A tyrosine on one of the target's helices lay at the heart of the site, flanked along that helix by acidic residues. The target was a DUF2383 domain-containing protein from Criblamydia sequanensis, and the binder was a 120-residue nanobody. All structures and binding effects described here were computed, not measured.

Target sequence: MISGKETLHQALDYEISVLRELLASFFEEERALLEQNKNACGSILENRLELMKHLETCHPAVMKLTLKFAKDRKISLPKIRQISYSDSFKLLKSCLIENDVELLTQCTQIEAIIDTIVAKSDRIGQLIKNRVSLPTPPVLKPIPQEKTLPKTRVSVIGLDEKEE

Starting nanobody: QVQLQESGGGLVQPGGSLRLSCAASGSLDGVKSIGWYRQDPGKGRELVALIISEGLTIYAGSVKGRFTISRDNAKNTVYLEMSSLKPEDTAVYYCNAWKRLGGGRSKMFWGQGTQVTVSS

Co-folded model of the target and the binder:
């Protein structure tokens, strides 16, 4: 039998795995840009889009488990009609106590991965700006410097999205 | 290292039901999830359903309430039970395993796909 805390731990471990692959795609893109290997960038960006779709599908489970965790501990949470991806982990952290060592560690890992993705995205944006002669077709609009994570809306099966 | 074999696709009328099976074999240590994706011609693959643990399943909104994913650990087989099928469910359905390889790296493994056609 798996407790609600253990289920949340498993969901976060899975999401960390997806985030690590997402981070790797930014390192691969940076390397490709530095080596002027424009043939590699297309497949890197396609892989990144699949990882982003995967994250969007699995993150709502983490949010559901976070809400249940807070309810079980009788913690009042703000309304979550609209919460950024990053803020969702701050919300979880607000429900934790010092004895929640594994969950606290996972939240710290996620924050570090997100910070590194943002930094790498900014670096890639600078590399692209310095290489004006490398056009990106409009259909493939991967704009890495604009793909920071914090503004992703949370969609959970059974939760209403903010009006579009 | 992970081999996935789908079966159970076919032609079915709207409103009908099908059960897809995915037999997993090979090196299964480190598998983080097994699930189903589907693909229309000329489009990318779309996640349909995912099972991470016995108590954690995830469904795309378009199939929630109609599809059920389940796992038989003794047979290393994952099932997708599809009901109330619609023409828009027509696609090639792929089994997928997401496996950790070590050193912080992971990889998706794919089956060959099975065609599901919903047509009158």
């Amino acid at each position: 039998m798996i407790s609600g805390k253990e289920t949340l731990h498993q969901a976060l471990d899975y999401e960390i795995s997806v985030l690590r692959e997402l981070l790797a795609s930014f390192f691969e893109e940076e390397r490709a840009l530095l080596e002027q290997n424009k043939n590699a960038c297309g497949s890197i960006l396609e892989n990144r889009l699949e990882l982003m779709k995967h994250l969007e599908t699995c993150h709502p489970a983490v949010m559901k488990l976070t809400l249940k965790f807070a309810k079980d501990r009788k913690i009042s949470l703000p309304k979550i009609r609209q919460i950024s991806y990053s803020d969702s982990f701050k919300l979880l952290k607000s429900c934790l106590i010092e004895n929640d060592v594994e969950l606290l560690t996972q939240c710290t890992q996620i924050e570090a991965i997100i910070d590194t993705i943002v930094a790498k995205s900014d670096r890639i944006g600078q590399l692209i700006k310095n290489r004006v002669s490398l056009p990106t077709p409009p259909v493939l609009k991967p704009i890495p410097q604009e793909k920071t994570l914090p503004k992703t809306r949370v969609s959970v099966i059974g939760l209403d999205e903010k009006e579009e | 290292q992970v081999q996935l074999q789908e079966s159970g696709g076919g032609l079915v009328q709207p409103g009908g039901s099908l059960r897809l099976s995915c037999a997993a074999s090979g090196s299964l240590d480190g598998v983080k999830s097994i699930g189903w994706y589907r693909q229309d011609p000329g489009k990318g693959r779309e996640l349909v359903a995912l099972i991470i643990s016995e108590g954690l399943t995830i469904y795309a909104g378009s199939v929630k309430g109609r599809f059920t994913i389940s796992r038989d650990n003794a047979k290393n087989t994952v099932y997708l039970e599809m009901s109330s099928l619609k023409p828009e469910d027509t696609a090639v359905y792929y089994c997928n395993a997401w496996k950790r390889l070590g050193g912080g790296r992971s990889k998706m493994f794919w089956g060959q796909g099975t065609q599901v056609t919903v047509s009158s």

Numbering ran sequentially along each chain, not by an antibody scheme. At the start, the tyrosine, Y14, was surrounded by binder K32 and S33 from CDR1, L50 and I52 from CDR2, and W98 from CDR3. Each mutant was made from, and compared with, the best binder so far, called the parent.

For the G104Y mutant, predicted affinity held steady, and the parent was kept. The CDR3 glycine had only grazed target E21. The mutant could not be placed reliably, so the role of the added ring remained unclear.

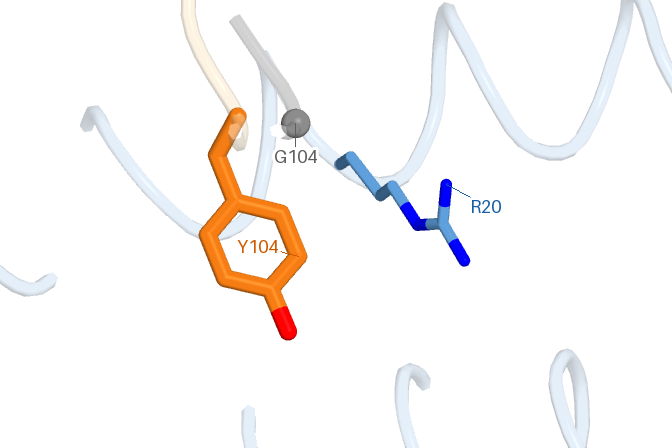
G104Y near target R20, with the old residue in gray, the new side chain in orange and the target in blue. Dashes in these pictures mark polar contacts in a single prediction; the discussion ignores those that don't recur across predictions.

M108R seemed to help predicted binding, and this mutant became the parent. The CDR3 methionine had rested against target H54, whereas arginine formed a salt bridge with target E50. Here the charge pair was apparently worth more than the lost packing.

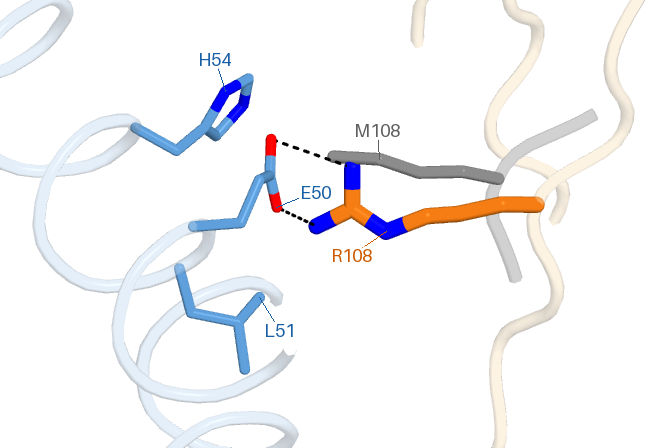
M108R with target E50, L51 and H54.

After K32L, the binder showed a loss in predicted affinity relative to the parent, and the swap was set aside. The CDR1 lysine had paired with target D13 and lain against Y14, while leucine only brushed target Y14 and S17. Losing the salt bridge was the likely cost.

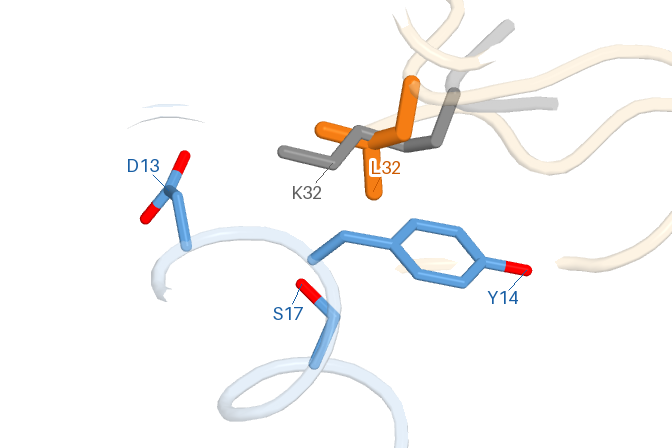
K32L beside target D13, Y14 and S17.

The S33I mutant's modelled affinity sank far below the parent's. In CDR1, serine had both hydrogen-bonded to target Y14 and packed against it. No dependable pose emerged with isoleucine, though a bulky, branched side chain plausibly had too little room beside the ring.

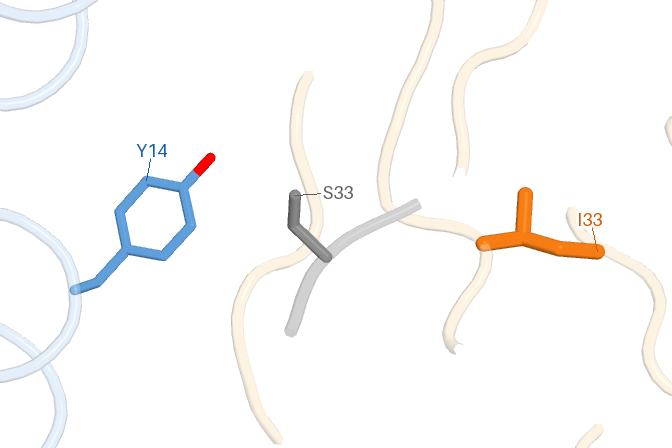
S33I at target Y14, with the mutant superposed on the earlier design's pose.

When L50N was assessed, the binder was predicted to underperform the parent by a wide margin. The CDR2 leucine had given target Y14 a nonpolar surface to lean on. The mutant's placement was uncertain, but a polar amide was probably a poor substitute for that surface.

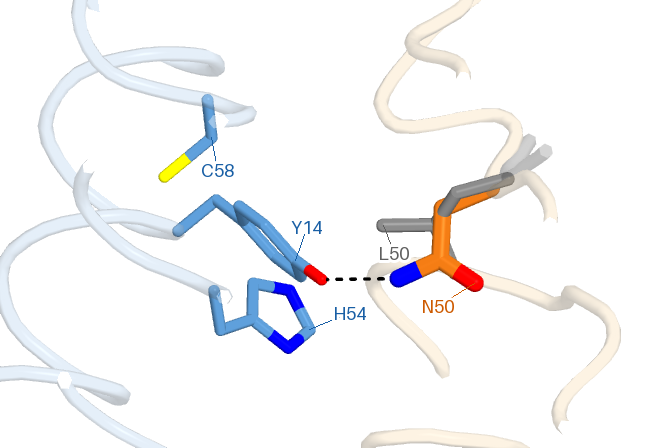
L50N with target Y14, H54 and C58.

For the mutant combining K32L, G55R, R105Y and R108F, predicted affinity improved, and all four swaps were carried forward. Binder F108 traded the salt bridge for packing against target N47, E50, L51 and H54, a patch broad enough for a ring. Binder Y105 lay against target E28, where arginine had only skimmed E21. Binder L32 again gave up the pairing with target D13, and R55 in CDR2 lightly touched target E6, T7 and Q10. Since K32L alone had been unfavorable, its companions presumably compensated, though none could be singled out.

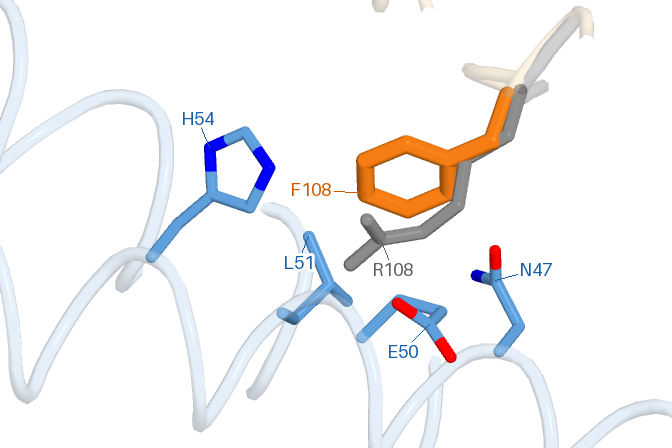
R108F among target N47, E50, L51 and H54, with the old binder superposed on the new pose.

Together, I34M, W98F, Y105R and F108L seemed to hurt predicted binding, so the parent stood. Binder F98 no longer reached target L51, and L108 kept only target H54 from the phenylalanine's patch. Binder R105 gained salt bridges to target E21 and E28, while CDR1 position 34 made no lasting contact either way. The thinner packing may have outweighed the new charge pairs.

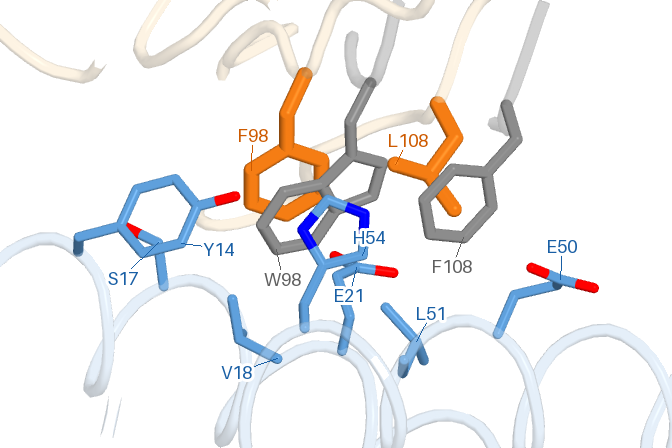
W98F and F108L with target Y14, S17, V18, E21, E50, L51 and H54.

After F108R, the binder showed a large loss in computed affinity, and phenylalanine stayed. Arginine made only a glancing contact with target H54 and did not recover its earlier bridge to E50. Hydrogen bonds from framework Y37 and R45 to target E50 and K53 also disappeared. In this parent the ring appeared to secure that side of the interface, and gains elsewhere, including a bridge from binder R100 to target D13, did not make up for it.

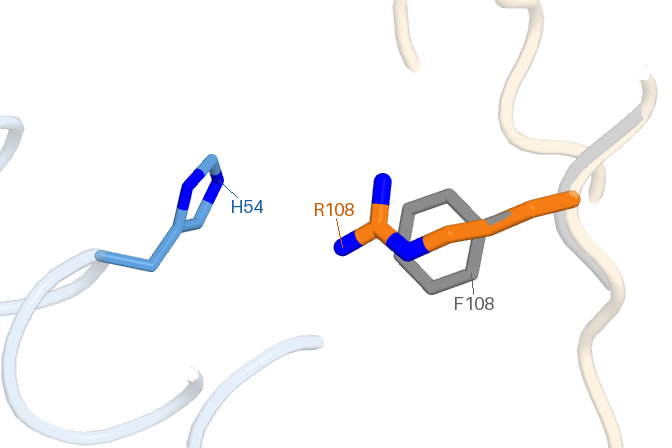
F108R near target H54, with the old binder superposed on the new pose.

With S33G, R55G and Y105R, modelled affinity rose above the parent's, and this mutant took its place. Binder R105 now lay along target E21 and bridged both E21 and E28, a good match for a long, positive side chain. Binder G33 gave up the hydrogen bond to target Y14, but L32 settled against that ring, and binder W98 gained a hydrogen bond to target S17. Binder position 55 remained peripheral. The charge pairs offered a plausible explanation, although the swaps were not separated.

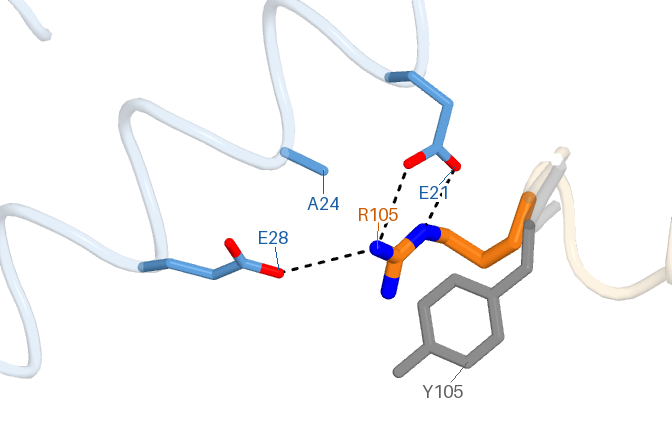
Y105R with target E21, A24 and E28, the old binder superposed on the new pose.

On assessment, S106N underperformed the parent in predicted binding. In CDR3, asparagine kept serine's backbone hydrogen bond to target E21, packed against that residue and bonded to the backbone of target S17. However, binder R100 lost its salt bridge to target D13, which may have cost more than the local contacts returned.

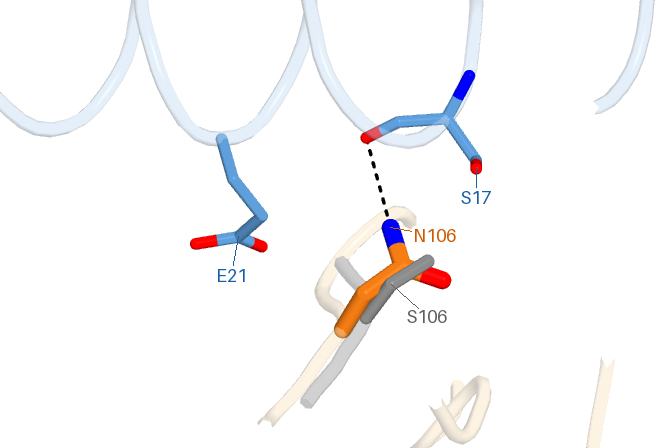
S106N beside target S17 and E21.

For the mutant carrying L32R, R105T and S106T, predicted affinity declined sharply. Binder T105, short and neutral, lost the bridges to target E21 and E28. Binder R32 stayed on target Y14 and hydrogen-bonded to S17, and binder T106 bonded to target E21 and N47. Meanwhile, binder W98 lost some contacts and R100 its bridge to target D13. The new hydrogen bonds apparently could not offset these losses.

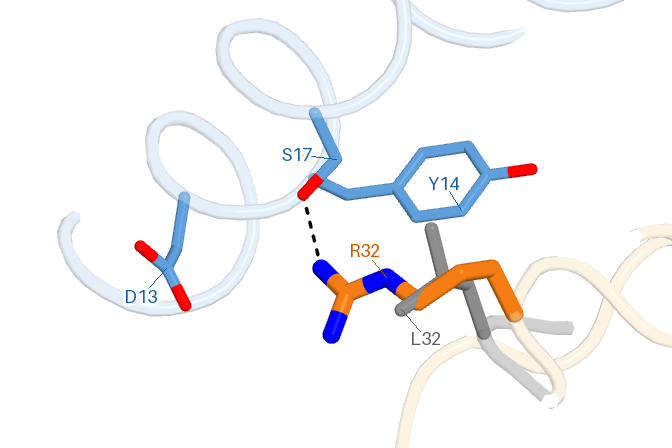
L32R with target D13, Y14 and S17, the old binder superposed on the new pose.

The combination of L32F, S53K, R105P and S106T seemed to hurt predicted binding badly. Binder F32 leaned on target S17 instead of Y14, K53 in CDR2 lost serine's hydrogen bond to target Q10, and P105 let go of the target's glutamates. Binder T106 still bonded to target E21. With all three CDRs disturbed, no single swap could be blamed.

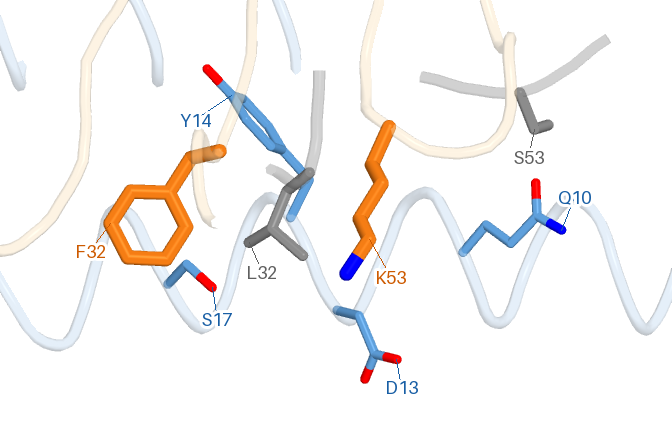
L32F and S53K with target Q10, D13, Y14 and S17.

After L50K, L56V, R105Y and S106G, the binder showed a steep loss in expected affinity and had no trustworthy pose. In the parent, L50 had met target Y14, L56 had covered target T7, Q10 and A11, and R105 and S106 had held target E21. A charge placed beside the tyrosine might have contributed, as might the removal of the arginine.

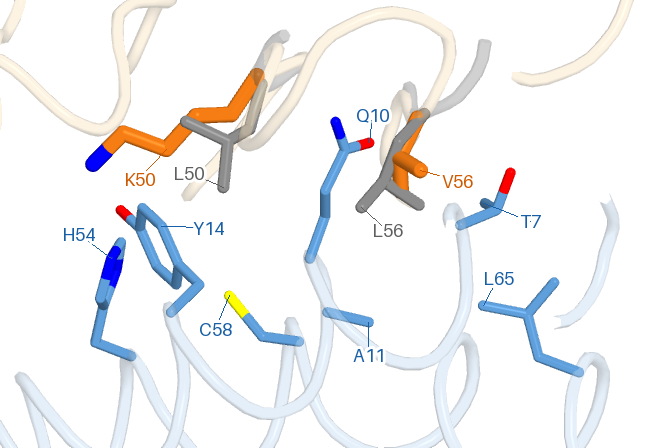
L56V and L50K with target T7, Q10, A11, Y14, H54, C58 and L65, the mutant superposed on the earlier design's pose.

The R105Q mutant's predicted affinity fell far below the parent's. Glutamine could offer hydrogen bonds, but not arginine's salt bridges to target E21 and E28. Although no reliable structure was obtained, this lone swap suggested that the parent depended on the charge and reach of that CDR3 residue.

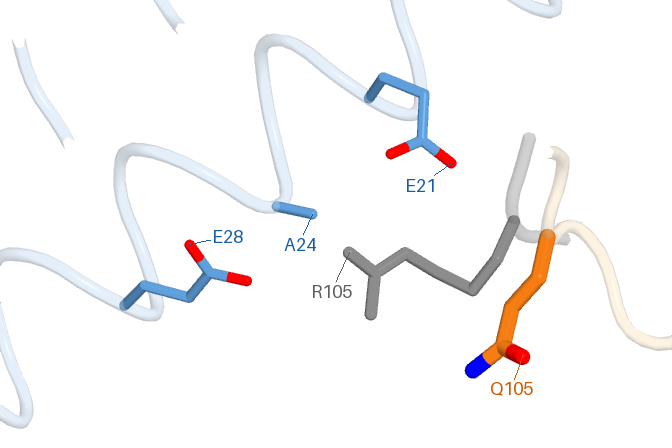
R105Q near target E21, A24 and E28.

Assessed by itself, L50S left the binder far behind the parent in computed binding. Serine made no stable contact where leucine had met target Y14, and binder L56 also came away from target T7 and Q10. As with asparagine, the loss of nonpolar bulk was the likely cause, and here it seemed to loosen more of CDR2.

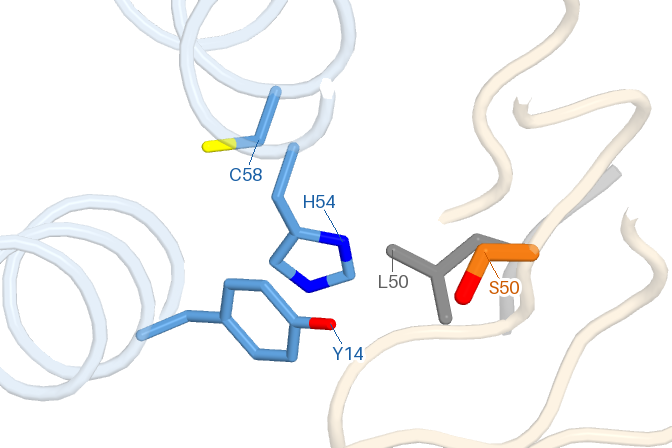
L50S with target Y14, H54 and C58.

For the mutant with L50V, L56Y, S106G and F108M, predicted affinity dropped steeply. The swaps altered the two CDR2 leucines that had lain along target T7 to Y14, as well as CDR3 residues that had touched target E21 and H54. The complex could not be modelled with confidence, so contacts did not reveal which change mattered.

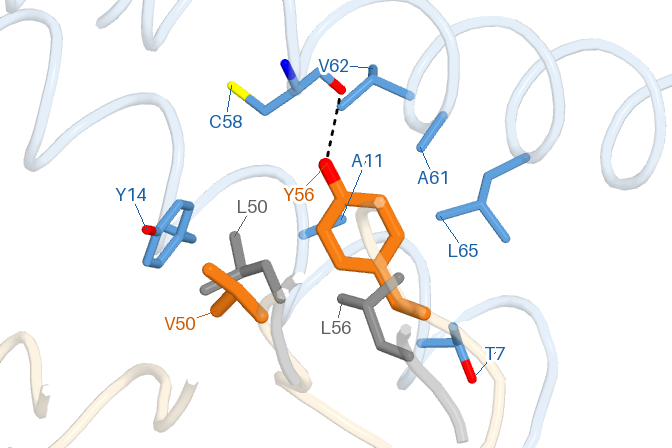
L56Y and L50V with target T7, A11, Y14, C58, A61, V62 and L65.

F108R, made this time in the parent carrying G33, G55 and R105, seemed to help predicted binding and was kept. Here phenylalanine had packed against target H54 alone, so there was perhaps less to lose than before. Arginine merely skirted target N47, L51 and H54, while binder R105 gained packing with target A24 and L56 lost it with target Q10. These small shifts did not clearly explain the gain.

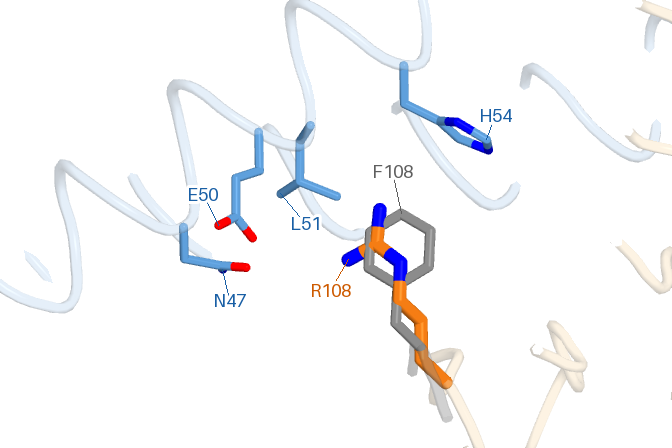
F108R among target N47, E50, L51 and H54.

After W98R, the binder showed parity with the parent in predicted affinity, and tryptophan was retained. Arginine preserved the packing against target Y14, S17 and V18, lost L51, and added a bond to the S17 backbone and a salt bridge to E21. Binder R105 in turn lost its bridges to target E21 and E28, so the gains and losses may have cancelled.

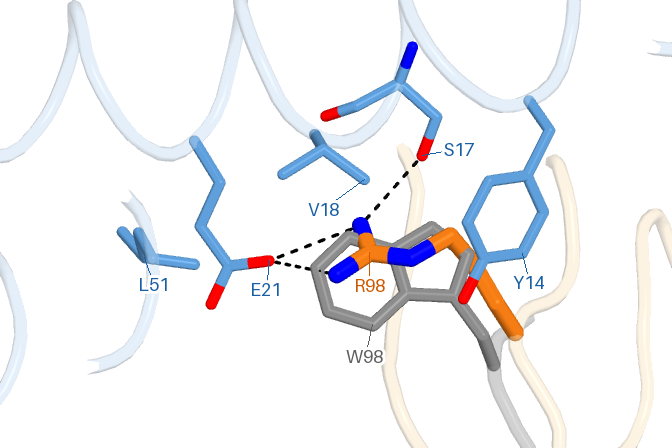
W98R with target Y14, S17, V18, E21 and L51.

The best design overall differed from the start by K32L, S33G and M108R. It was predicted to bind far better than the starting nanobody, with a confidently modelled interface.

Final nanobody: QVQLQESGGGLVQPGGSLRLSCAASGSLDGVLGIGWYRQDPGKGRELVALIISEGLTIYAGSVKGRFTISRDNAKNTVYLEMSSLKPEDTAVYYCNAWKRLGGGRSKRFWGQGTQVTVSS

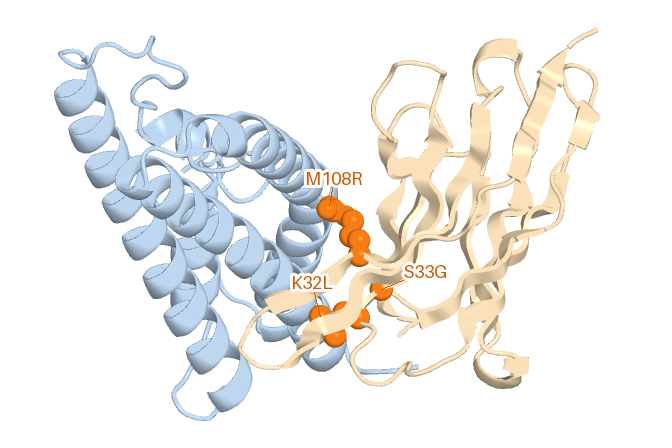
The whole final complex, with the target in pale blue, the binder in pale orange and the side chains that differ from the start as orange spheres.

Taken together, the predictions favored nonpolar side chains around target Y14, supplied by binder L32, L50, I52 and W98, although L32 succeeded only alongside other swaps. Position 33 suited a small residue, and position 98 a large one, with arginine matching tryptophan. On the target's acidic residues, the favored arrangement paired binder R105 with E21 and E28 and binder R100 with D13, while the backbone hydrogen bond between binder S106 and target E21 persisted. CDR2 completed the interface, with S53 bonded to target Q10, L56 against target T7 and A11, and I58 against target T57, C58 and A61.

The predictions argued against bulk at binder position 33, polar replacements for L50, asparagine at 106, and removing the charge at 105 once it had engaged both glutamates. Position 108 depended on its setting: phenylalanine was favored when it covered the target patch from N47 to H54, and arginine when the residue it replaced reached only H54.